Engineer: The target is bacterial aspartate 1-decarboxylase, and the binder is a 79-residue minibinder.

Target sequence: MLTSKIHRATVTQADLHYVGSVTIDEDLLDAAGLLPGEQVHIVDIDNGARLVTYTIPGPRGSGIIGINGAAARLVHVGDLVIIIGYGQMEDAEARSFRPRIVHVDRGNRVTGLGHDPAEAPDPVVPGAEDLLRGDERHVPA

Starting binder: SNSYYSFADRFIMVIEWLREKYAGEPKEAFLEQVRQLFKLIQYMTEEERKELRERIKEEQGDDVLELYDEYMKEWEASR

Backbone model:
């Protein structure tokens, strides 16, 4: 099941010289319900690259999205990405489950949280979200 | 938690994080990472770019300021 998404975040750093991972502002991890070390999929909107890696926490409030390792050949600073978390759950739970969809501005500040099915893309997964404008969803501090 | 930082504040935080991360490397490695970060300038408003320049001038030294001004000249010419 889709559990979490950070939608259209901007890559702030990329470096080949580190072990394959993604550094993410810990405030974004918290908003998405992602844990440090959790597996995520990353889709680069600008070039279509797809990769699988794991999260490392970055400084809170920084807006850091740092691509470490070989993925830095595919994903560049300034690119828009979608960071996607998945999890397993029982069928009964999955029927009522609503993923956390984090929307951010171009500086990676949280502008809204969504899980509204009306904002989901055409039916690819239950509860998936496309875009949520920040002013449509008030994110608690 | 929630951040009250402006875009320029967050940009400076990333520069400082890069400075620490590359502290054991030649200065050129750090400056190249900062140069890549300047790609985010395209997502800033004019006012945010002015604020960023002021912060760099005050806090980041002449080498980063010179790099920013060079990047801005090229970016403005390519728009």
């Amino acid at each position: 099941m889709l559990t979490s998404k950070i939608h259209r975040a901007t890559v702030t750093q990329a470096d080949l010289h580190y072990v394959g991972s993604v550094t993410i502002d810990e405030d974004l991890l918290d908003a998405a319900g992602l844990l440090p070390g959790e597996q995520v999929h990353i889709v680069d909107i600008d070039n279509g690259a797809r990769l699988v890696t794991y999260t490392i926490p970055g400084p809170r409030g920084s807006g850091i999205i740092g691509i470490n390792g070989a993925a830095a050949r595919l994903v560049h600073v300034g690119d828009l990405v979608i960071i996607i978390g998945y999890g397993q759950m029982e069928d009964a739970e999955a029927r009522s489950f609503r993923p956390r969809i984090v929307h951010v501005d171009r500086g990676n500040r949280v502008t809204g949280l969504g899980h509204d099915p009306a904002e989901a893309p055409d039916p690819v997964v239950p509860g998936a979200e496309d875009l949520l404008r920040g002013d449509e969803r008030h994110v608690p501090a | 938690s929630n951040s009250y930082y402006s875009f320029a504040d967050r940009f400076i935080m990333v520069i400082e994080w890069l400075r620490e991360k590359y502290a054991g490397e030649p200065k050129e490695a750090f400056l190249e990472q900062v140069r890549q970060l300047f790609k985010l300038i395209q997502y800033m408003t004019e006012e945010e770019r002015k604020e960023l320049r002021e912060r760099i001038k005050e806090e980041q030294g002449d080498d980063v300021l010179e790099l920013y001004d060079e990047y801005m000249k090229e970016w403005e010419a390519s728009r």

Where does it sit?

Analyst: Two binder helices lie across target strands and loops, where small nonpolar patches mix with polar and charged groups. However plausible, the structures and binding effects here are all computed, not measured.

Engineer: Each variant is compared with the parent, the best design so far. What does Y22R/L37A do?

Analyst: Predicted affinity falls sharply. R22 trades a hydrogen bond to target D15 for a salt bridge, but A37 scarcely reaches target T12, where leucine rested. The binder shifts, and its W17 and L18 lose target Q13, so lost packing may outweigh the new charge pair.

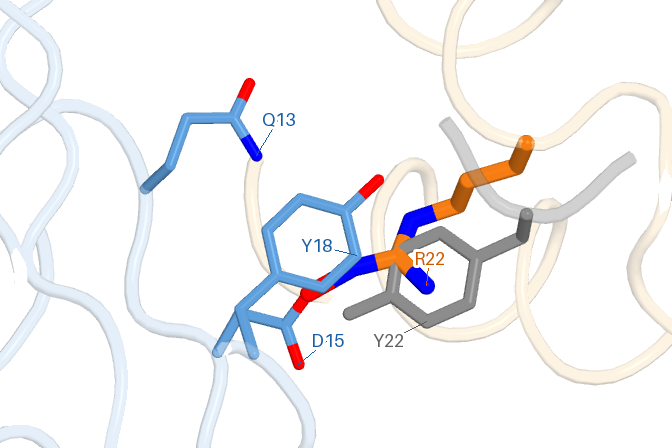
Y22R near target Q13, D15 and Y18, with the old side chain gray, the new one orange and target residues blue. Throughout, dashed lines are the polar contacts of just the one model drawn; only those that persist from model to model count as bonds in the text.

Engineer: And W17Y/Q33N?

Analyst: It is predicted to bind better and becomes the parent. The smaller ring at 17 keeps target P59 and I64 while releasing Q13 and T23. Binder N33 hydrogen-bonds to target Q13 instead of the A14 backbone. Q13 may prefer a polar partner, though neither replacement is tested alone.

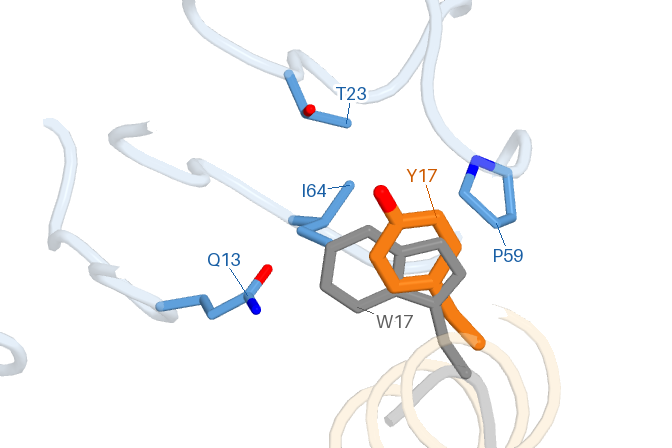
W17Y beside target Q13, T23, P59 and I64.

Engineer: What about S1R/Y17I/L18H/K21M?

Analyst: It badly underperforms in silico, with no reliable placement. Methionine cannot make binder K21's hydrogen bonds to target Q13 and N68, and isoleucine removes the ring over target P59 and I64. Either loss could contribute.

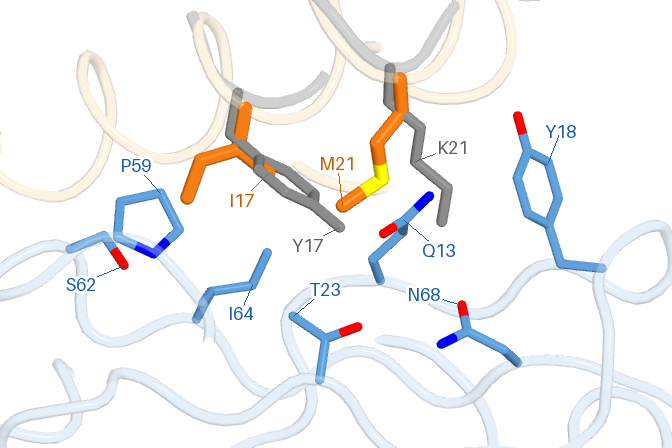
K21M and Y17I overlaid on the parent's pose, near target Q13, P59, I64 and N68.

Engineer: How does Y4K/L37F fare?

Analyst: It is predicted to bind worse. Position 4 has no stable contact either way, and F37 meets target T12 as leucine did. Elsewhere, binder K21 exchanges its bond to target Q13 for a salt bridge with D15, and some N-terminal packing disappears. The cause is unclear.

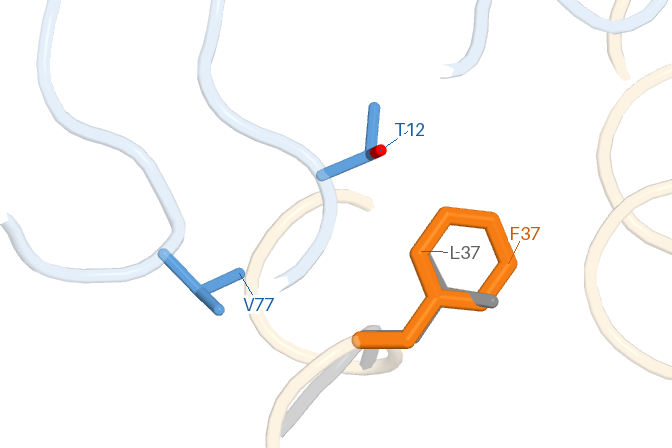
L37F beside target T12 and V77.

Engineer: R10S/Y22I?

Analyst: This is computed to be strongly unfavorable, and the pose becomes uncertain. Serine is probably too short to lie along target S62 and R109 as arginine did. Isoleucine lacks the hydroxyl that lets binder Y22 bond to target Q13 and D15.

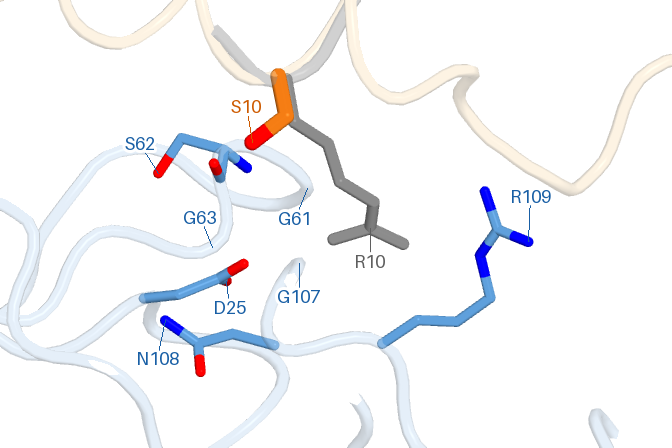
R10S overlaid on the parent's pose, near target S62 and R109.

Engineer: What happens with R10N/Q36K/Y43W?

Analyst: Predicted affinity falls steeply, and no clear docking emerges. Position 10 again loses its reach and charge. Tryptophan may not reproduce binder Y43's hydrogen bonds to target R106 and the G78 backbone, while K36 brings a charge near target V77.

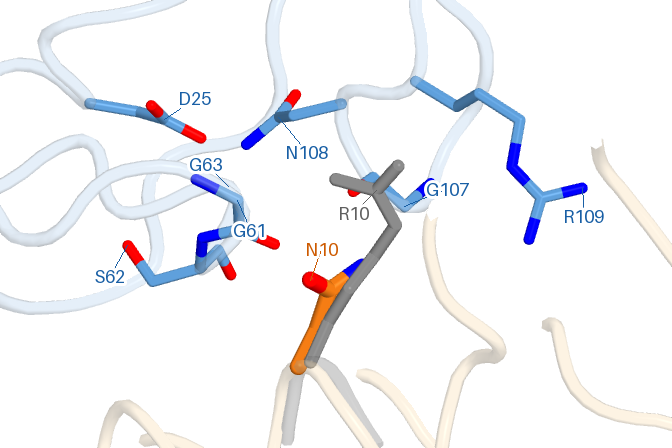
R10N overlaid on the parent's pose, near target S62 and R109.

Engineer: And S6R/F7I/Q36R/L37V?

Analyst: It is predicted to bind far worse, without a dependable pose. In the parent, F7 rests against target R106 and G107, Q36 against V77, and L37 against T12. Beta-branched residues at 7 and 37 may weaken both that packing and the helices.

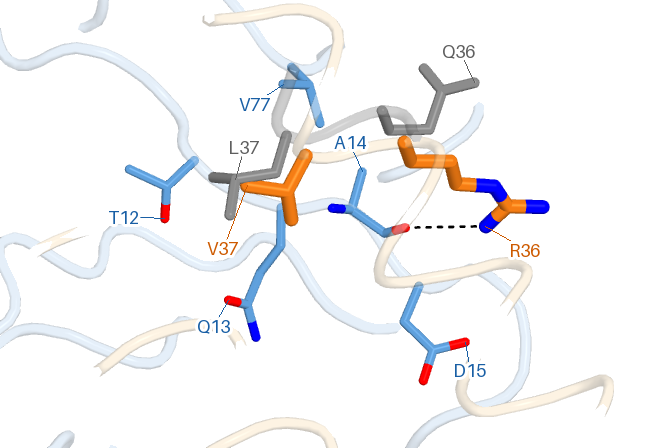
Q36R and L37V near target T12, Q13 and V77.

Engineer: Y5K/M13L/L40V?

Analyst: It underperforms in silico by a wide margin. K5 keeps target G61, but L13 loses it and retains only S62. V40 merely grazes the surface where leucine sat against target T10 and T12, suggesting that hydrophobic side chains here also need length.

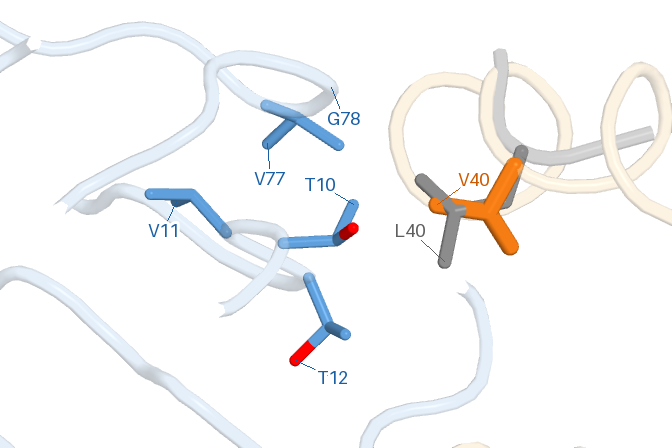
L40V near target T10, V11, T12 and V77.

Engineer: What of Y5Q/M13N/Y17Q/Y43W?

Analyst: The set is computed to be very unfavorable, leaving the placement unresolved. Polar amides replace side chains that covered target P59, G61, S62 and I64, probably sacrificing nonpolar burial. Y43W again comes with other replacements, so its share is unknown.

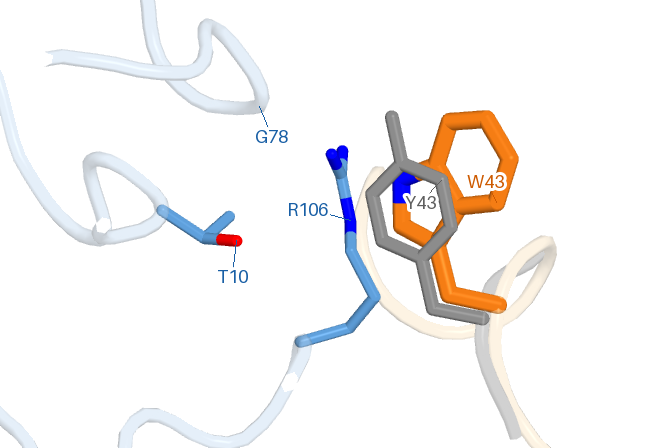
Y43W overlaid on the parent's pose, near target T10, G78 and R106.

Engineer: How about N33Q/Q36G/Y43D?

Analyst: Predicted affinity falls. Q33 keeps target Q13 and adds the A14 backbone, and binder E48 pairs with target R106. However, G36 nearly loses target V77, and D43 gives up tyrosine's packing and hydrogen bonds, only brushing R106. Those losses, perhaps with glycine loosening the helix, seem to dominate.

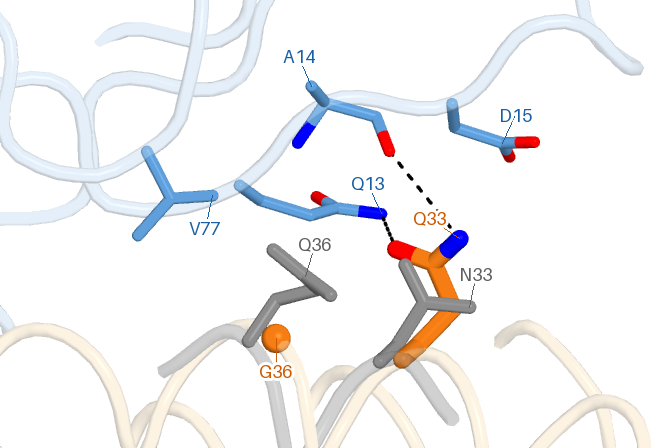
N33Q and Q36G near target Q13, A14, D15 and V77.

Engineer: R10Q/V14I/K21Y/L40V?

Analyst: It is predicted to bind much worse and cannot be placed reliably. It removes the charges of binder R10, beside target S62, and binder K21, which bonded to target Q13 and N68. It also shortens position 40 again, so several causes are plausible.

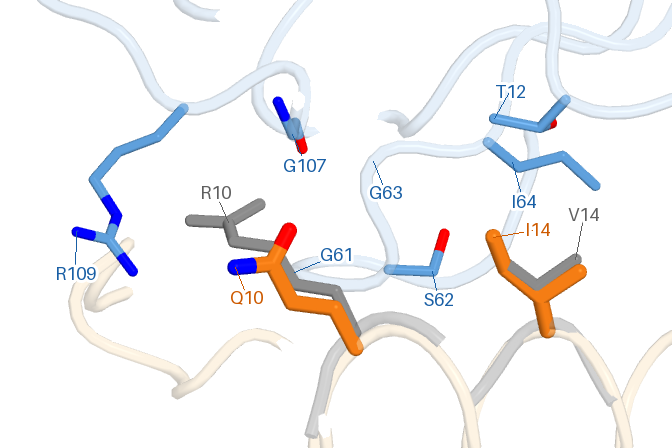
R10Q and V14I overlaid on the parent's pose, near target S62, I64 and R109.

Engineer: And Y5L/Y17M/L18I/E25L?

Analyst: In silico it underperforms heavily, with no settled pose. The rings against target G61, P59 and I64 are gone, and leucine cannot make binder E25's hydrogen bond to target Y18. Hydrophobicity alone appears insufficient.

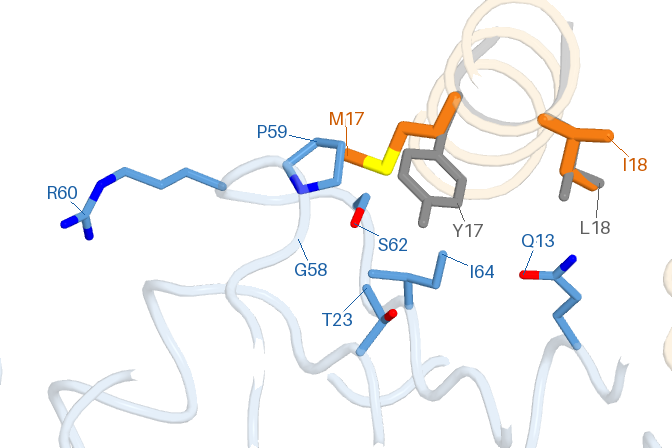
Y17M and L18I overlaid on the parent's pose, near target Q13, P59 and I64.

Engineer: What does F7N/V14L/Y43F do?

Analyst: Predicted affinity rises, making this the parent. N7 hydrogen-bonds to target R109 in place of the old packing on R106 and G107. The longer L14 reaches target T12 as well as S62 and I64. F43 stays against target R106 without tyrosine's hydrogen bonds, so those seem dispensable here. Binder K21 also gains a salt bridge to target D15.

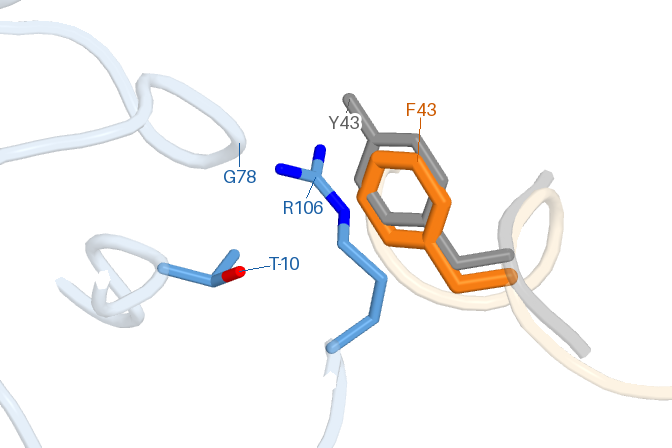
Y43F beside target T10, G78 and R106.

Engineer: Y5M/L18D/L37K?

Analyst: It is computed to be highly unfavorable, and its docking is uncertain. Leucines that lay against target Q13 and T12 become charged, and partly burying charges is probably costly. The ring against target G61 goes too.

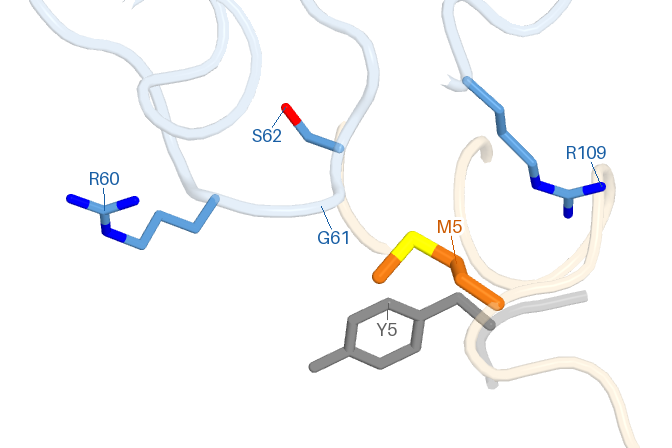
Y5M overlaid on the parent's pose, near target G61 and R109.

Engineer: How does K21Q/F43Y compare?

Analyst: It is predicted to bind far worse. Q21 hydrogen-bonds to target Q13 and D15 but loses the salt bridge, the N68 bond and the Y18 packing. Binder Y22 and N33 also lose their bonds to Q13. Since Y43 regains a bond to target R106 and served in earlier parents, losing lysine is the likelier cause.

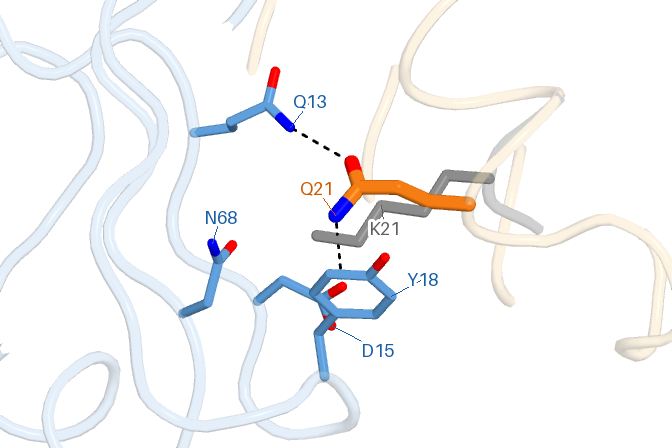
K21Q among target Q13, D15, Y18 and N68.

Engineer: What about Y5N/F11L/E32R/Q36D?

Analyst: It outperforms the parent in silico and is carried forward. N5 replaces ring packing on target G61 with a hydrogen bond to its backbone. D36 still touches target V77, while positions 11 and 32 remain without stable contacts. Binder R10 gains a salt bridge to target D25, and binder Y4 meets target R109, suggesting a better-seated N-terminal region.

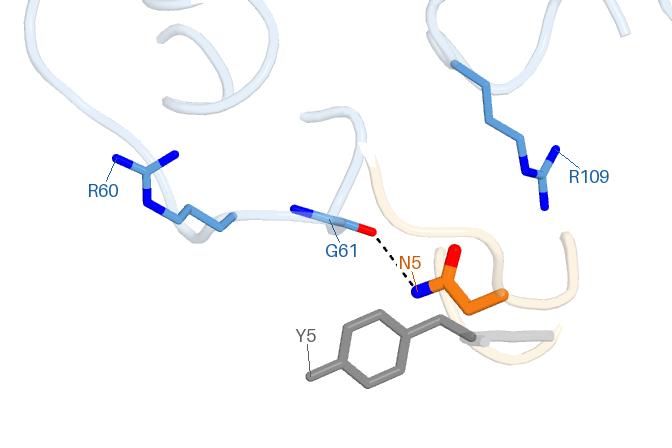
Y5N beside target R60, G61 and R109.

Engineer: L14V/K21Y?

Analyst: Predicted affinity falls a long way, with no trustworthy pose. Valine served in earlier parents but did not reach target T12. Tyrosine probably costs more, since it cannot reproduce lysine's charged network with target Q13, D15 and N68.

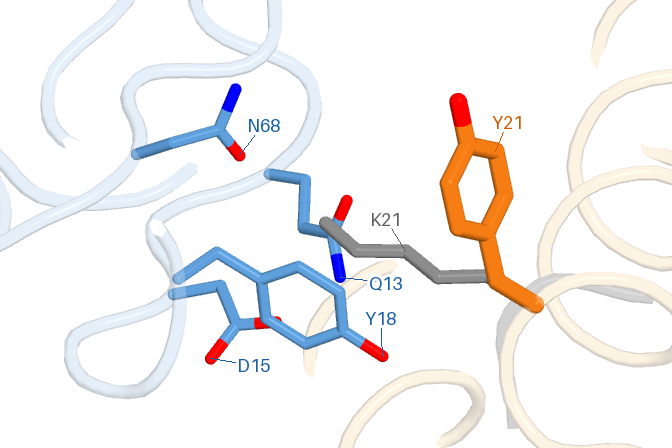
K21Y overlaid on the parent's pose, near target Q13, D15, Y18 and N68.

Engineer: And R10M/Y22N?

Analyst: The pair is computed to be strongly unfavorable, again without a clear placement. Methionine is long but cannot supply arginine's salt bridge to target D25 or its bonds to the G61 and G107 backbones. N22 is probably too short to span target Q13, D15 and Y18.

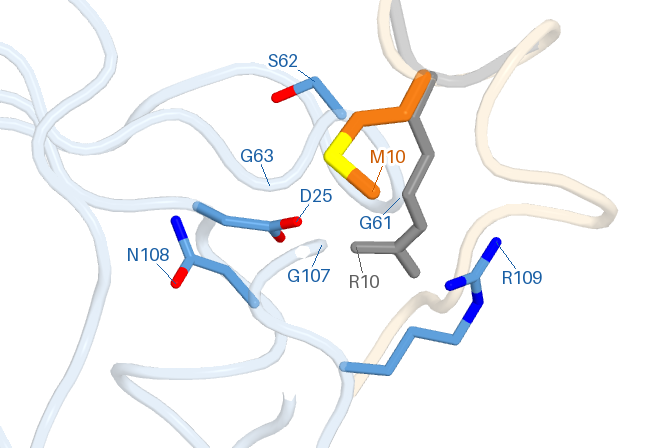
R10M overlaid on the parent's pose, near target D25, G61, G107 and R109.

Engineer: Which design is best overall?

Analyst: The one carrying Y5N/F7N/F11L/V14L/W17Y/E32R/Q33N/Q36D/Y43F. It is predicted to bind far better than the start, with a confidently modelled interface.

Final binder: SNSYNSNADRLIMLIEYLREKYAGEPKEAFLRNVRDLFKLIQFMTEEERKELRERIKEEQGDDVLELYDEYMKEWEASR

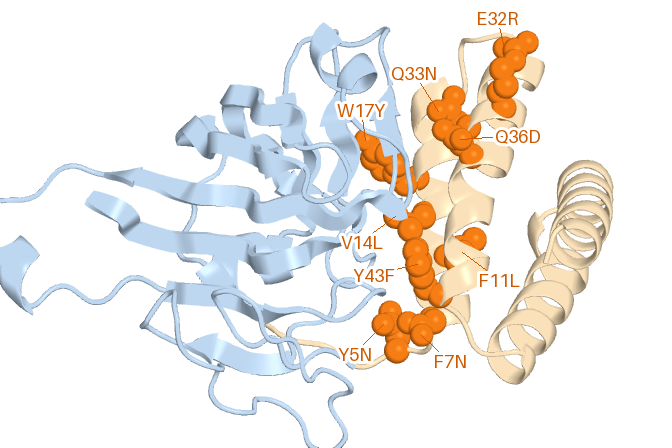
The final complex, with the target pale blue, the binder pale orange and side chains changed from the start as orange spheres.

Engineer: What does this target want from a binder?

Analyst: Replacements always come in groups, so individual preferences are inferred. The predictions favor two positive anchors on the first helix: R10 for target D25 and nearby loop backbones, despite the like charge of target R109, and K21 for target Q13, D15 and N68. Binder Y22 and N33 extend the hydrogen bonding around Q13, while small amides at binder 5 and 7 suit target G61 and R109.

Between the anchors, they favor packing with enough reach: binder M13, L14 and an aromatic Y17 over the target loop from P59 to I64, with leucine at 18 against target Q13. The second helix does best with leucines at 37 and 40 near target T12, and phenylalanine at 43 against target R106. The predictions argue against neutralizing either anchor, removing the rings at 17 or 22, and shortening or charging those leucines.